Mutations in a minibinder against a YbaB/EbfC family DNA-binding protein from Micromonosporaceae

Target sequence: MAQRSDRDANWALRERFAQVHDQYNKLRSGMGEMQAKLHAYRATEKSRDGLIKVQVDARGRLVKVDLEPAALRSYSATGLAEEITRVAAQASEAAGAGVTAIMAEVMPADSGAMSFLRTNDMNDLLKRHDDIMDYRPETRDER

Starting binder sequence: SRTFEERYGDPAEDLVRSLMRSGISARDAVLIAFAAFWPAVDPDDEEEDEMMEFFLSLWERLQQ

Co-folded model of the target and the binder:
């Protein structure tokens, strides 16, 4: 009786360990896939005339600026700088959307996580960290 | 320098637990928090790996 009960408990523990181990590996793999997609992600935007192209990474950092030779004839120095700045801002906005889309690929569409992501962006999650520690219902309900 | 856990461990765990209180699974809460803290870590050193190990360890603790 005691020996068989110990064996049954051992088999149950081994099953739970195997299940947790499998879930752990799936989570690690999912995080790795997300990280790889974020590292590879590029947002590319162009000026309306096509003469300026800007690439940013998933963090919104400038990776590349390409100018057609015609840009140097079509823009003043100030105008070129202003247009590069505007196109880079567009690219950074696109990068924020790209990060959200990458997150959506690893989560079920009908999960509570996806509902949360649709009502918030990643910047708001970081800003809310301090608010979560000192949570007040009215600040949260304003969303 | 300081590790991911030393810099962000308490707020990261609080975010995960807050998400779970709202009905989100531990798995999804960890993934959301991972993505939320990802912009804050340096891609050129081991901080990204430290962050991944922190969240995996946290997930394991939540299974107990």
């Amino acid at each position: 009786m005691a020996q068989r009960s110990d064996r049954d408990a051992n088999w149950a523990l081994r099953e739970r360990f195997a299940q947790v181990h499998d879930q752990y590996n799936k989570l690690r793999s999912g995080m790795g896939e997300m990280q790889a997609k974020l590292h590879a992600y590029r947002a590319t935007e162009k000026s309306r005339d096509g003469l300026i192209k800007v690439q940013v990474d998933a963090r919104g950092r400038l990776v590349k600026v390409d100018l057609e030779p015609a840009a140097l004839r079509s823009y003043s120095a100030t105008g070129l700088a202003e247009e590069i700045t505007r196109v880079a801002a567009q690219a950074s906005e696109a990068a924020g959307a790209g990060v959200t889309a990458i997150m959506a690929e690893v989560m079920p569409a009908d999960s509570g996580a996806m509902s949360f992501l649709r009502t918030n962006d990643m910047n708001d999650l970081l800003k809310r960290h301090d608010d979560i520690m000192d949570y007040r219902p009215e600040t949260r309900d304003e969303r | 320098s300081r590790t991911f856990e030393e810099r962000y461990g308490d707020p990261a765990e609080d975010l995960v637990r807050s998400l779970m209180r709202s009905g989100i699974s531990a798995r999804d809460a960890v993934l959301i928090a991972f993505a939320a803290f990802w912009p804050a870590v340096d891609p050129d050193d081991e901080e990204e790996d430290e962050m991944m190990e922190f969240f995996l360890s946290l997930w394991e603790r939540l299974q107990q």

The site was a largely helical surface of the target, where nonpolar residues such as L27, M31, M34, M103, M107 and F116 were accompanied by the polar R28, H39, R59 and H129. The 64-residue binder had three helices. Helix 1 lay against target F116, H129 and M133, helix 2 ran across the methionine-rich patch toward target R59, and helix 3 followed the target from V20 to H39.

All structures and outcomes here came from a structure prediction model, and none was tested experimentally. Each mutant was built on the best design so far, called the parent, and compared with it.

1. S18->D and V41->T were together predicted to strengthen binding. In helix 1, S18 had made no steady contact, whereas the aspartate hydrogen-bonded to target H129. At the end of helix 2, threonine kept valine's branched shape and backbone hydrogen bond to target R59, and added a second hydrogen bond to that arginine. Either new polar contact could have accounted for the gain. Both mutations were carried forward in the new parent.

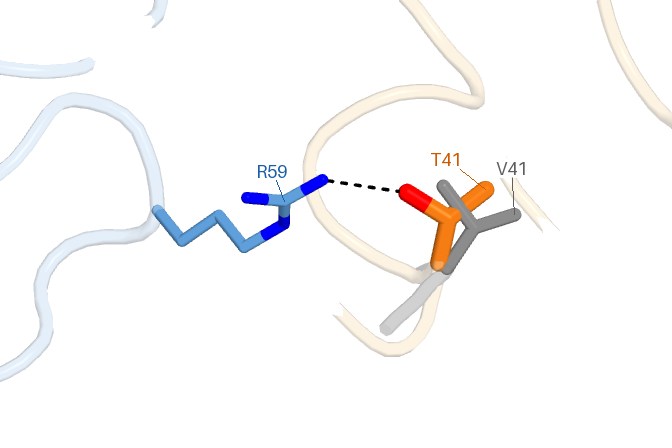
V41->T beside target R59, with the old side chain in gray, the new one in orange and the target residue in blue. Each close-up shows one of several predicted models, with close polar atoms joined by dashes; the text follows the consensus of the predictions, so the two can differ.

2. The pair R2->Y and I32->T was predicted to be neutral. Near the binder's N-terminus, tyrosine removed a contact with the like-charged target R140. In helix 2, I32 had touched target M103, M107 and A113, while the smaller threonine touched M103 and L117. Relief of repulsion may have offset poorer nonpolar packing, or neither change mattered much. The parent was retained.

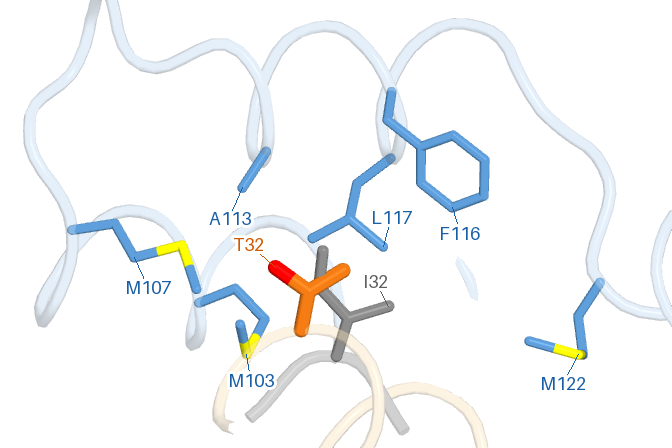
I32->T among target M103, M107, A113, F116, L117 and M122.

3. With E53->R and E60->D, predicted binding was essentially unchanged. Both glutamates lay in helix 3 near target Y24, E60 resting against it and E53 only grazing it. Neither replacement held a steady contact, which suggested that these two contacts with the tyrosine contributed little. Neither mutation was kept.

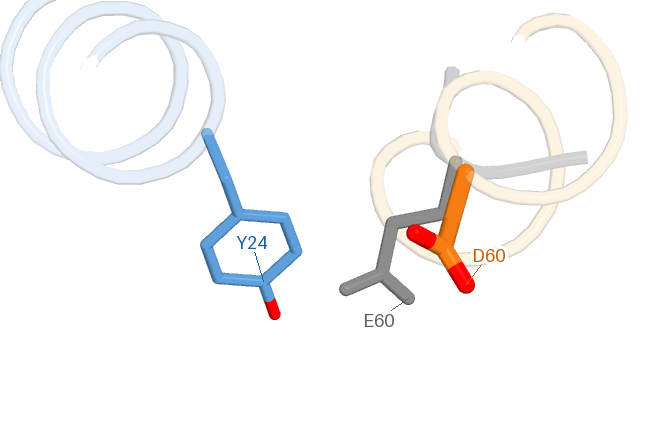
E60->D and target Y24.

4. D28->M with M52->N was computed to make little difference. In helix 2, position 28 shifted its contact from target A113 to M107. In helix 3, asparagine stayed against target M31 and added a hydrogen bond to target Q35. Elsewhere, binder R27 gained contacts while binder L31, I32 and F55 lost packing against target methionines, so gains and losses may have balanced. The parent stood.

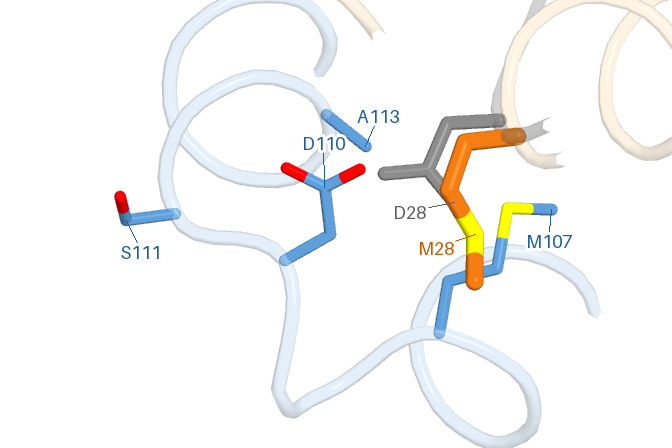
D28->M with target M107, D110, S111 and A113.

5. L31->M and A35->F, both in helix 2, were predicted to weaken binding. The methionine kept the leucine's partners and added target V106. A35 had touched only target M103, whereas phenylalanine also reached M34, L38, V99 and I102. Further along the helix, binder P39 lost its packing against target R59, and binder T41 its backbone hydrogen bond to it. The bulky ring may have unseated the helix despite the added contacts, although it was not tested alone. The mutant was discarded.

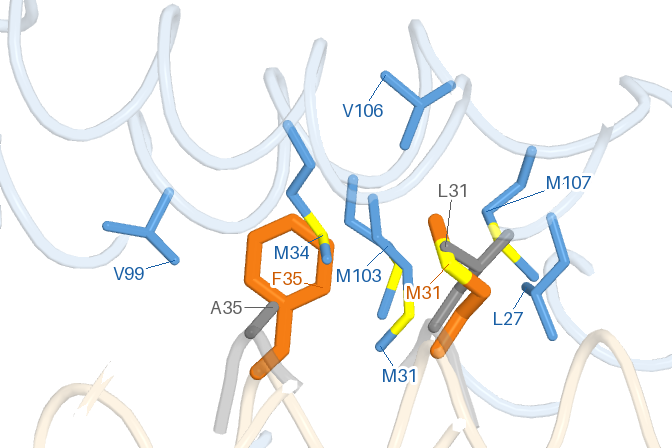
L31->M and A35->F with target L27, M31, M34, V99, M103, V106 and M107.

6. The mutant carrying D18->T and L56->Y was, by the model, about as likely to bind as the parent. Threonine gave up the hydrogen bond to target H129, so that bond seemed dispensable, at least in this combination. In helix 3, tyrosine met the same target residues as leucine had (Y24, L27, R28 and M31), suggesting room there for a ring. The mutations were not retained.

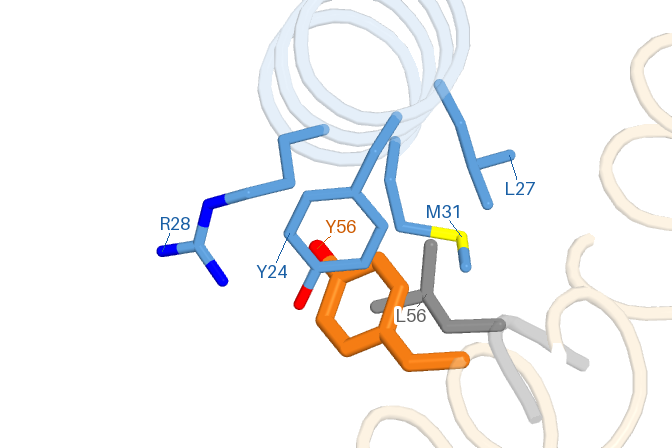
L56->Y with target Y24, L27, R28 and M31.

7. Combining E48->L and F55->W in helix 3 was computed to be unfavorable. E48 had hydrogen-bonded to target Q35 and H39 and formed a salt bridge with target R59. A leucine side chain can do neither, and it merely rested against Q35. Tryptophan touched target M31, as phenylalanine had. Binder P39 and T41 also lost contacts with target R59. Loss of the polar network was the likelier cause, though the larger ring could have contributed. The parent was kept.

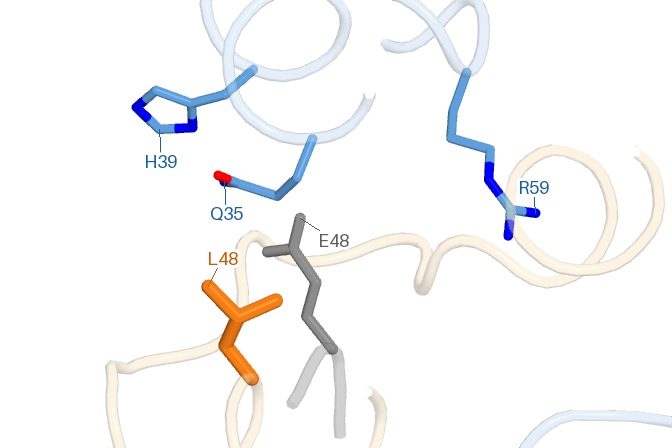
E48->L beside target Q35, H39 and R59.

8. I24->V and R27->I had no appreciable effect on predicted binding. In the loop after helix 1, valine preserved the contacts with target A113 and F116, so a slightly smaller nonpolar residue appeared sufficient. In helix 2, R27 had only brushed target L27, V106 and P108, and isoleucine settled against target Q23 instead. Neither mutation was carried forward.

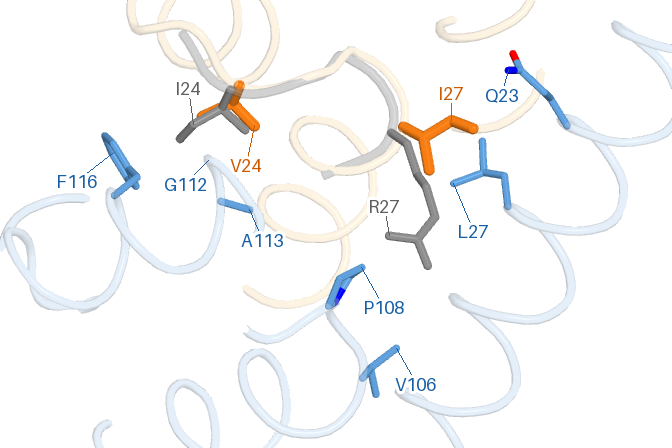
I24->V and R27->I with target residues including Q23, L27, A113 and F116.

9. F34->Y and P39->L, both in helix 2, were predicted to boost binding. Tyrosine retained the packing against target M31 and M34. P39 had touched only target R59, whereas leucine also reached A58 and V99 and made a backbone hydrogen bond to R59. The longer nonpolar side chain and release from proline's backbone constraint offered a plausible explanation, but the two mutations were not separated. This mutant became the parent.

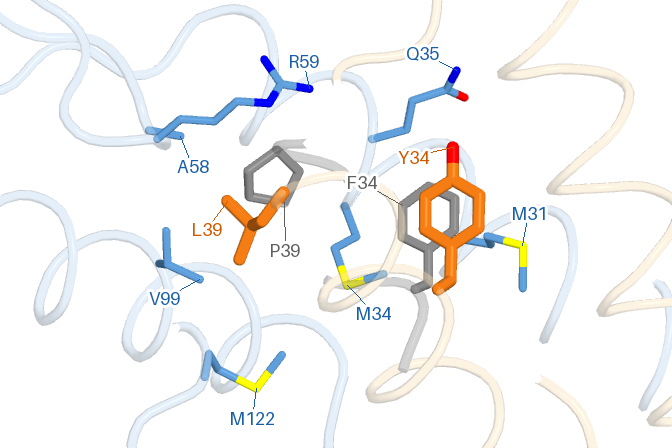
F34->Y and P39->L with target M31, M34, Q35, A58, R59, V99 and M122.

10. R2->G together with A40->R was predicted to be neutral. Glycine removed the salt bridge that R2 made with target E138 in this parent. In helix 2, A40 had scarcely reached target L126, while arginine lay against L126 and M133 and paired with target D130. One salt bridge was thus exchanged for another with no evident net benefit, and the parent was unchanged.

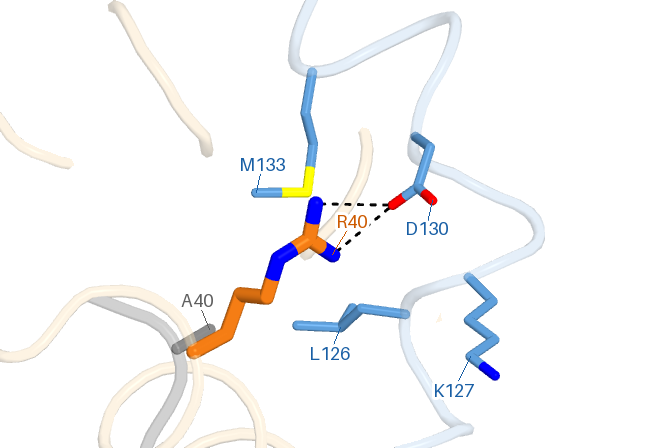
A40->R near target L126, K127, D130 and M133.

11. A35->Y and A40->W were predicted to diminish binding. Tyrosine lost the alanine's contact with target M34, kept M103 and extended to L38, V99 and M122. Tryptophan lay against target L126 and I132. Meanwhile, binder I32 lost target M122 and binder A36 lost target L126. As in mutant 5, large rings replacing alanine may have kept helix 2 from sitting closely, though either could have been responsible here. Both mutations were dropped.

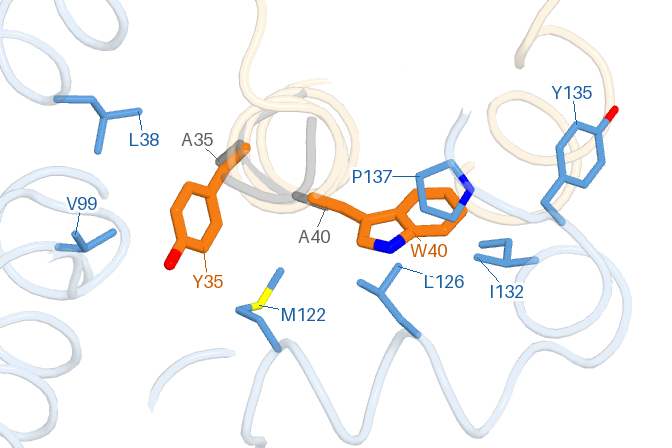
A35->Y and A40->W with target residues including L38, V99, M122, L126 and I132.

12. D42->P and E47->D left predicted binding much as it was. D42, in the loop after helix 2, had formed salt bridges with target R59 and R61, and E47, in helix 3, with target R143. Proline only skimmed R61, and the shorter aspartate found no steady partner. These charge pairs apparently added little, as is common where water competes for them. The parent remained in place.

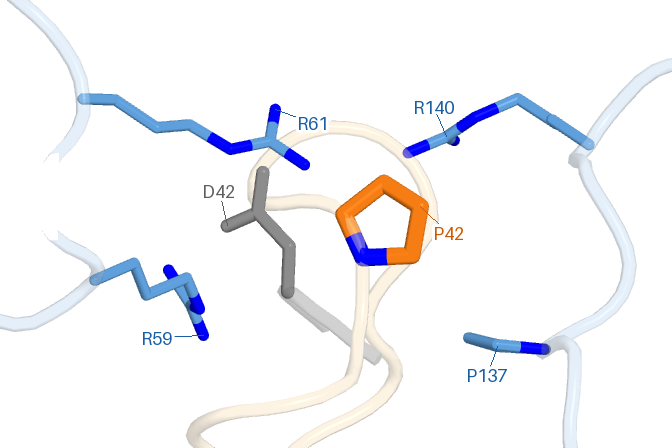
D42->P with target R59, R61, P137 and R140.

13. The combination of R2->E and E60->A was computed to be neither favorable nor unfavorable. Reversing the charge at position 2 removed the salt bridge to target E138, and alanine at position 60 no longer reached target Y24. In line with mutants 3 and 10, both contacts seemed expendable. The mutant was set aside.

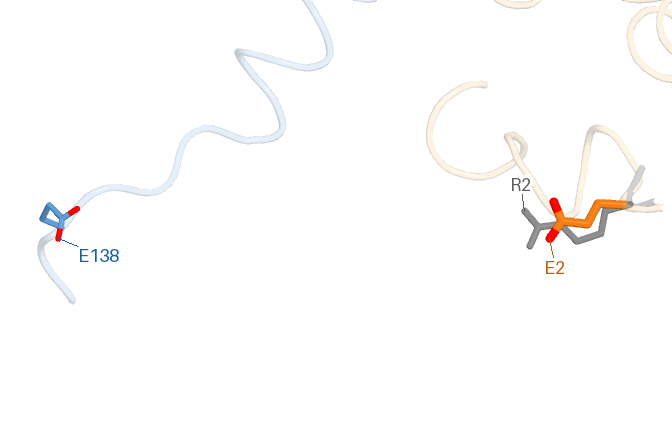
R2->E and target E138.

14. L39->Q with E48->T was predicted to be deleterious. Glutamine kept the contacts with target R59 and hydrogen-bonded to the backbone of target A58, but lost leucine's packing against A58 and V99. Threonine still touched target Q35, without the glutamate's hydrogen bond to it or its contact with target H39. The result fitted a preference for a nonpolar residue at position 39, a longer polar one at position 48, or both. The parent was retained.

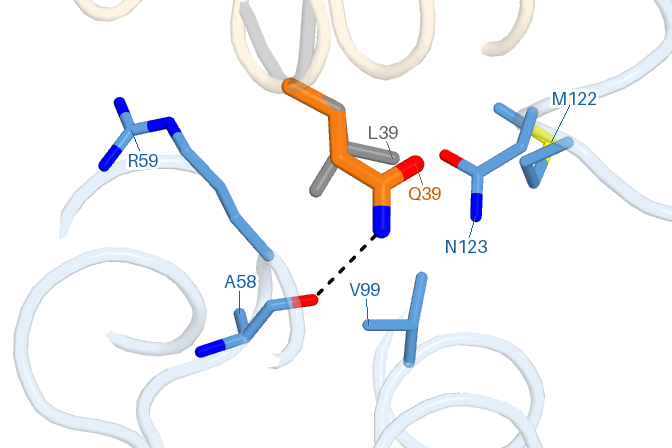
L39->Q among target A58, R59, V99, M122 and N123.

15. With R2->E and A35->V, the binder was no more or less likely to bind, by the model. The salt bridge to target E138 was again lost. Valine kept the alanine's contacts with target M34 and M103 and added M122. Set beside mutants 5 and 11, this suggested that position 35 could take a small branched side chain more readily than a ring. Neither mutation was adopted.

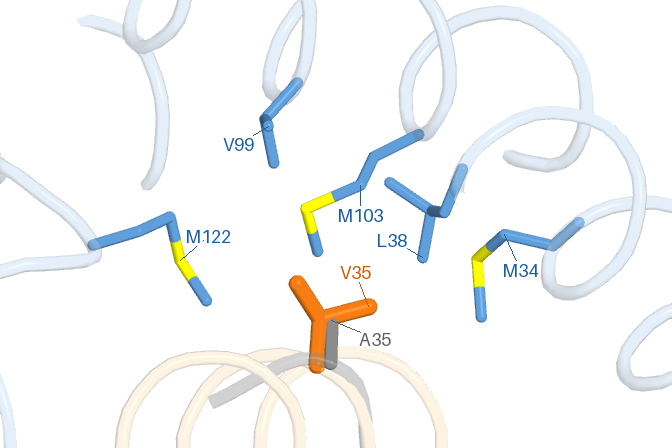
A35->V with target M34, L38, V99, M103 and M122.

16. R2->E paired with D14->A was predicted to be neutral. In helix 1, alanine removed a negative charge close to target D131 and made only slight contact with target H129. Any relief of repulsion was presumably small, or was cancelled by the loss of the salt bridge from binder R2 to target E138. The parent did not change.

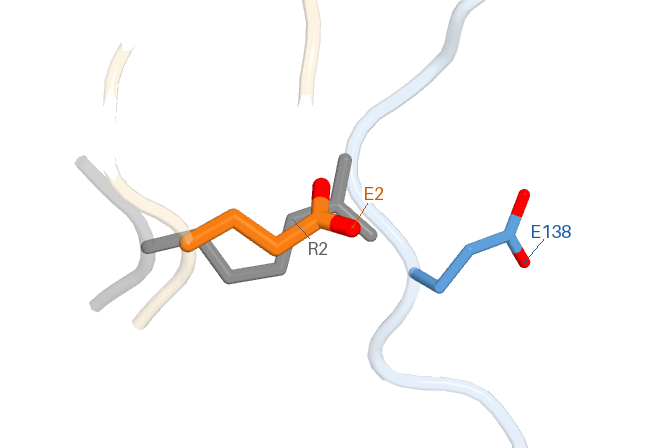
R2->E shown with target E138.

17. L31->V and L39->Y made the binder less likely to bind, by the model. The shorter valine lost target L27 and M31, kept M34 and M107, and picked up V106. Tyrosine touched only target R59, giving up the backbone hydrogen bond to it and the packing against target A58 and V99. Too little reach at position 31 or too much bulk at position 39 could each have explained the decline. The mutant was not kept.

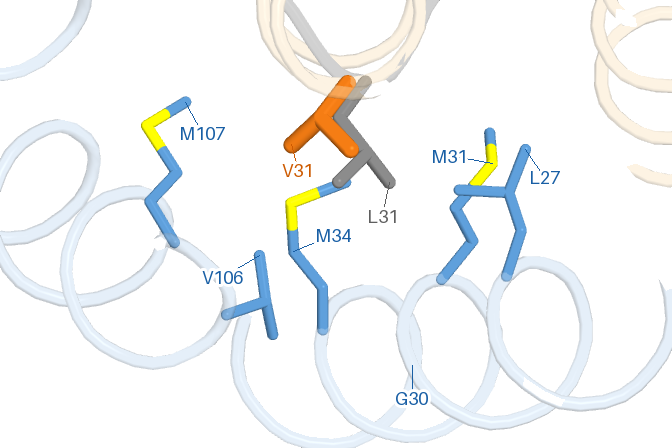
L31->V with target L27, G30, M31, M34, V106 and M107.

18. F55->Y and E60->Y, both in helix 3, were computed to have little effect. Position 55 was only marginally in contact with target M31 with either ring, and position 60 moved from target Y24 to V20. Neither position seemed to offer much to a tyrosine, and the parent was retained.

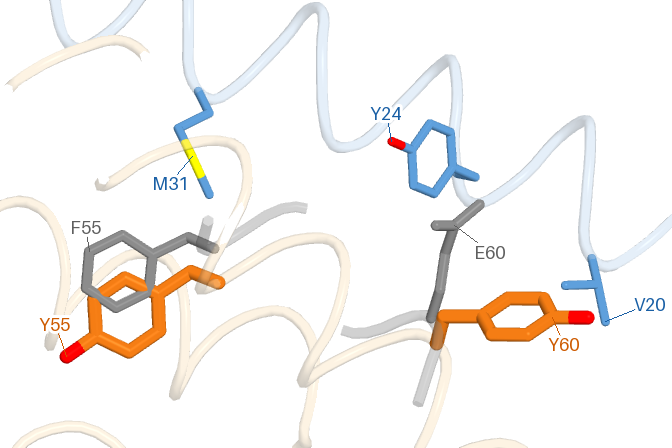
E60->Y and F55->Y with target V20, Y24 and M31.

19. L31->I with E53->D was predicted neither to strengthen nor to weaken binding. Isoleucine exchanged target M31 for V106 and kept M34 and M107. Unlike the valine in mutant 17, it also held target L27. Aspartate preserved the salt bridge to target R28. Both conservative changes apparently kept enough of the original chemistry, but neither was carried forward.

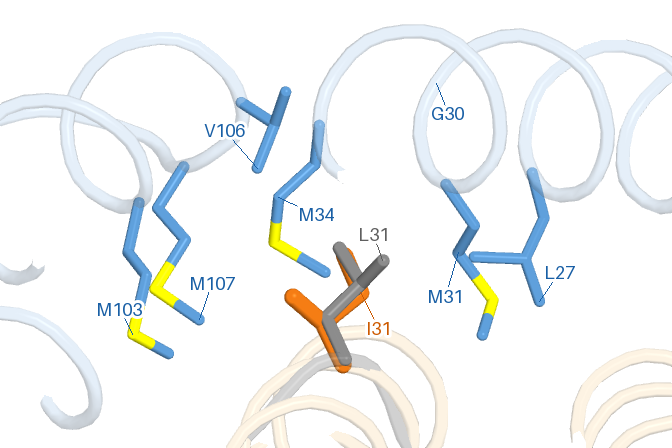
L31->I with target residues including L27, M31, M34, V106 and M107.

The best design overall was mutant 9, which carried S18->D, F34->Y, P39->L and V41->T. It was predicted to bind far better than the starting design, and its interface was modelled with confidence.

Final binder sequence: SRTFEERYGDPAEDLVRDLMRSGISARDAVLIAYAAFWLATDPDDEEEDEMMEFFLSLWERLQQ

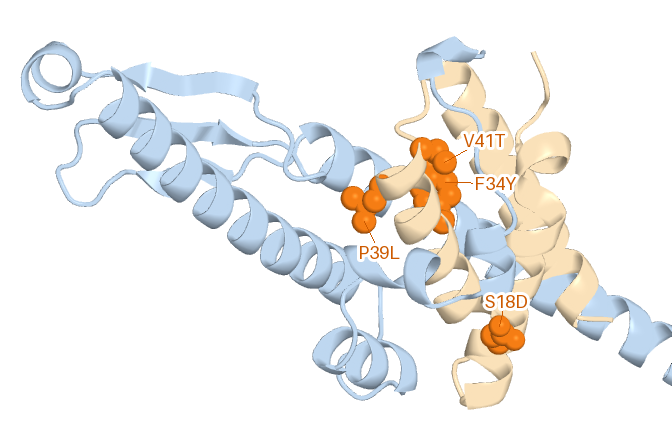
The final complex, with the target in pale blue, the binder in pale orange and the side chains that differ from the start as orange spheres.

The predictions favored a closely fitting, mostly nonpolar helix 2 across the target's methionine-rich patch. Binder position 31 suited leucine or isoleucine, and position 35 alanine or valine. Binder I32 lay against target M103, M107 and F116, though threonine was tolerated in an earlier parent, and an aromatic residue at binder position 34 covered target M31 and M34. Leucine was the favored residue at position 39, where it reached target A58 and V99. Binder L19, I24, W38, L56 and W59 extended the nonpolar face, although L19 and the two tryptophans were never varied.

Among polar features, the predictions favored hydrogen bonds from the end of helix 2 to target R59, and glutamate at binder position 48 facing target Q35 and H39. Binder D18 and T41 were predicted to be beneficial as a pair, whereas positions 2, 14, 42, 47, 53 and 60 tolerated change. The substitutions to avoid, each inferred from paired mutations, were aromatic rings at position 35, glutamine or tyrosine at 39, and leucine or threonine at 48. Methionine or valine at 31 and tryptophan at 40 or 55 also appeared only in unfavorable mutants. Extra bulk or extra contacts did not by themselves improve predicted binding, which seemed to depend on side chains sized to let helix 2 sit closely on the target.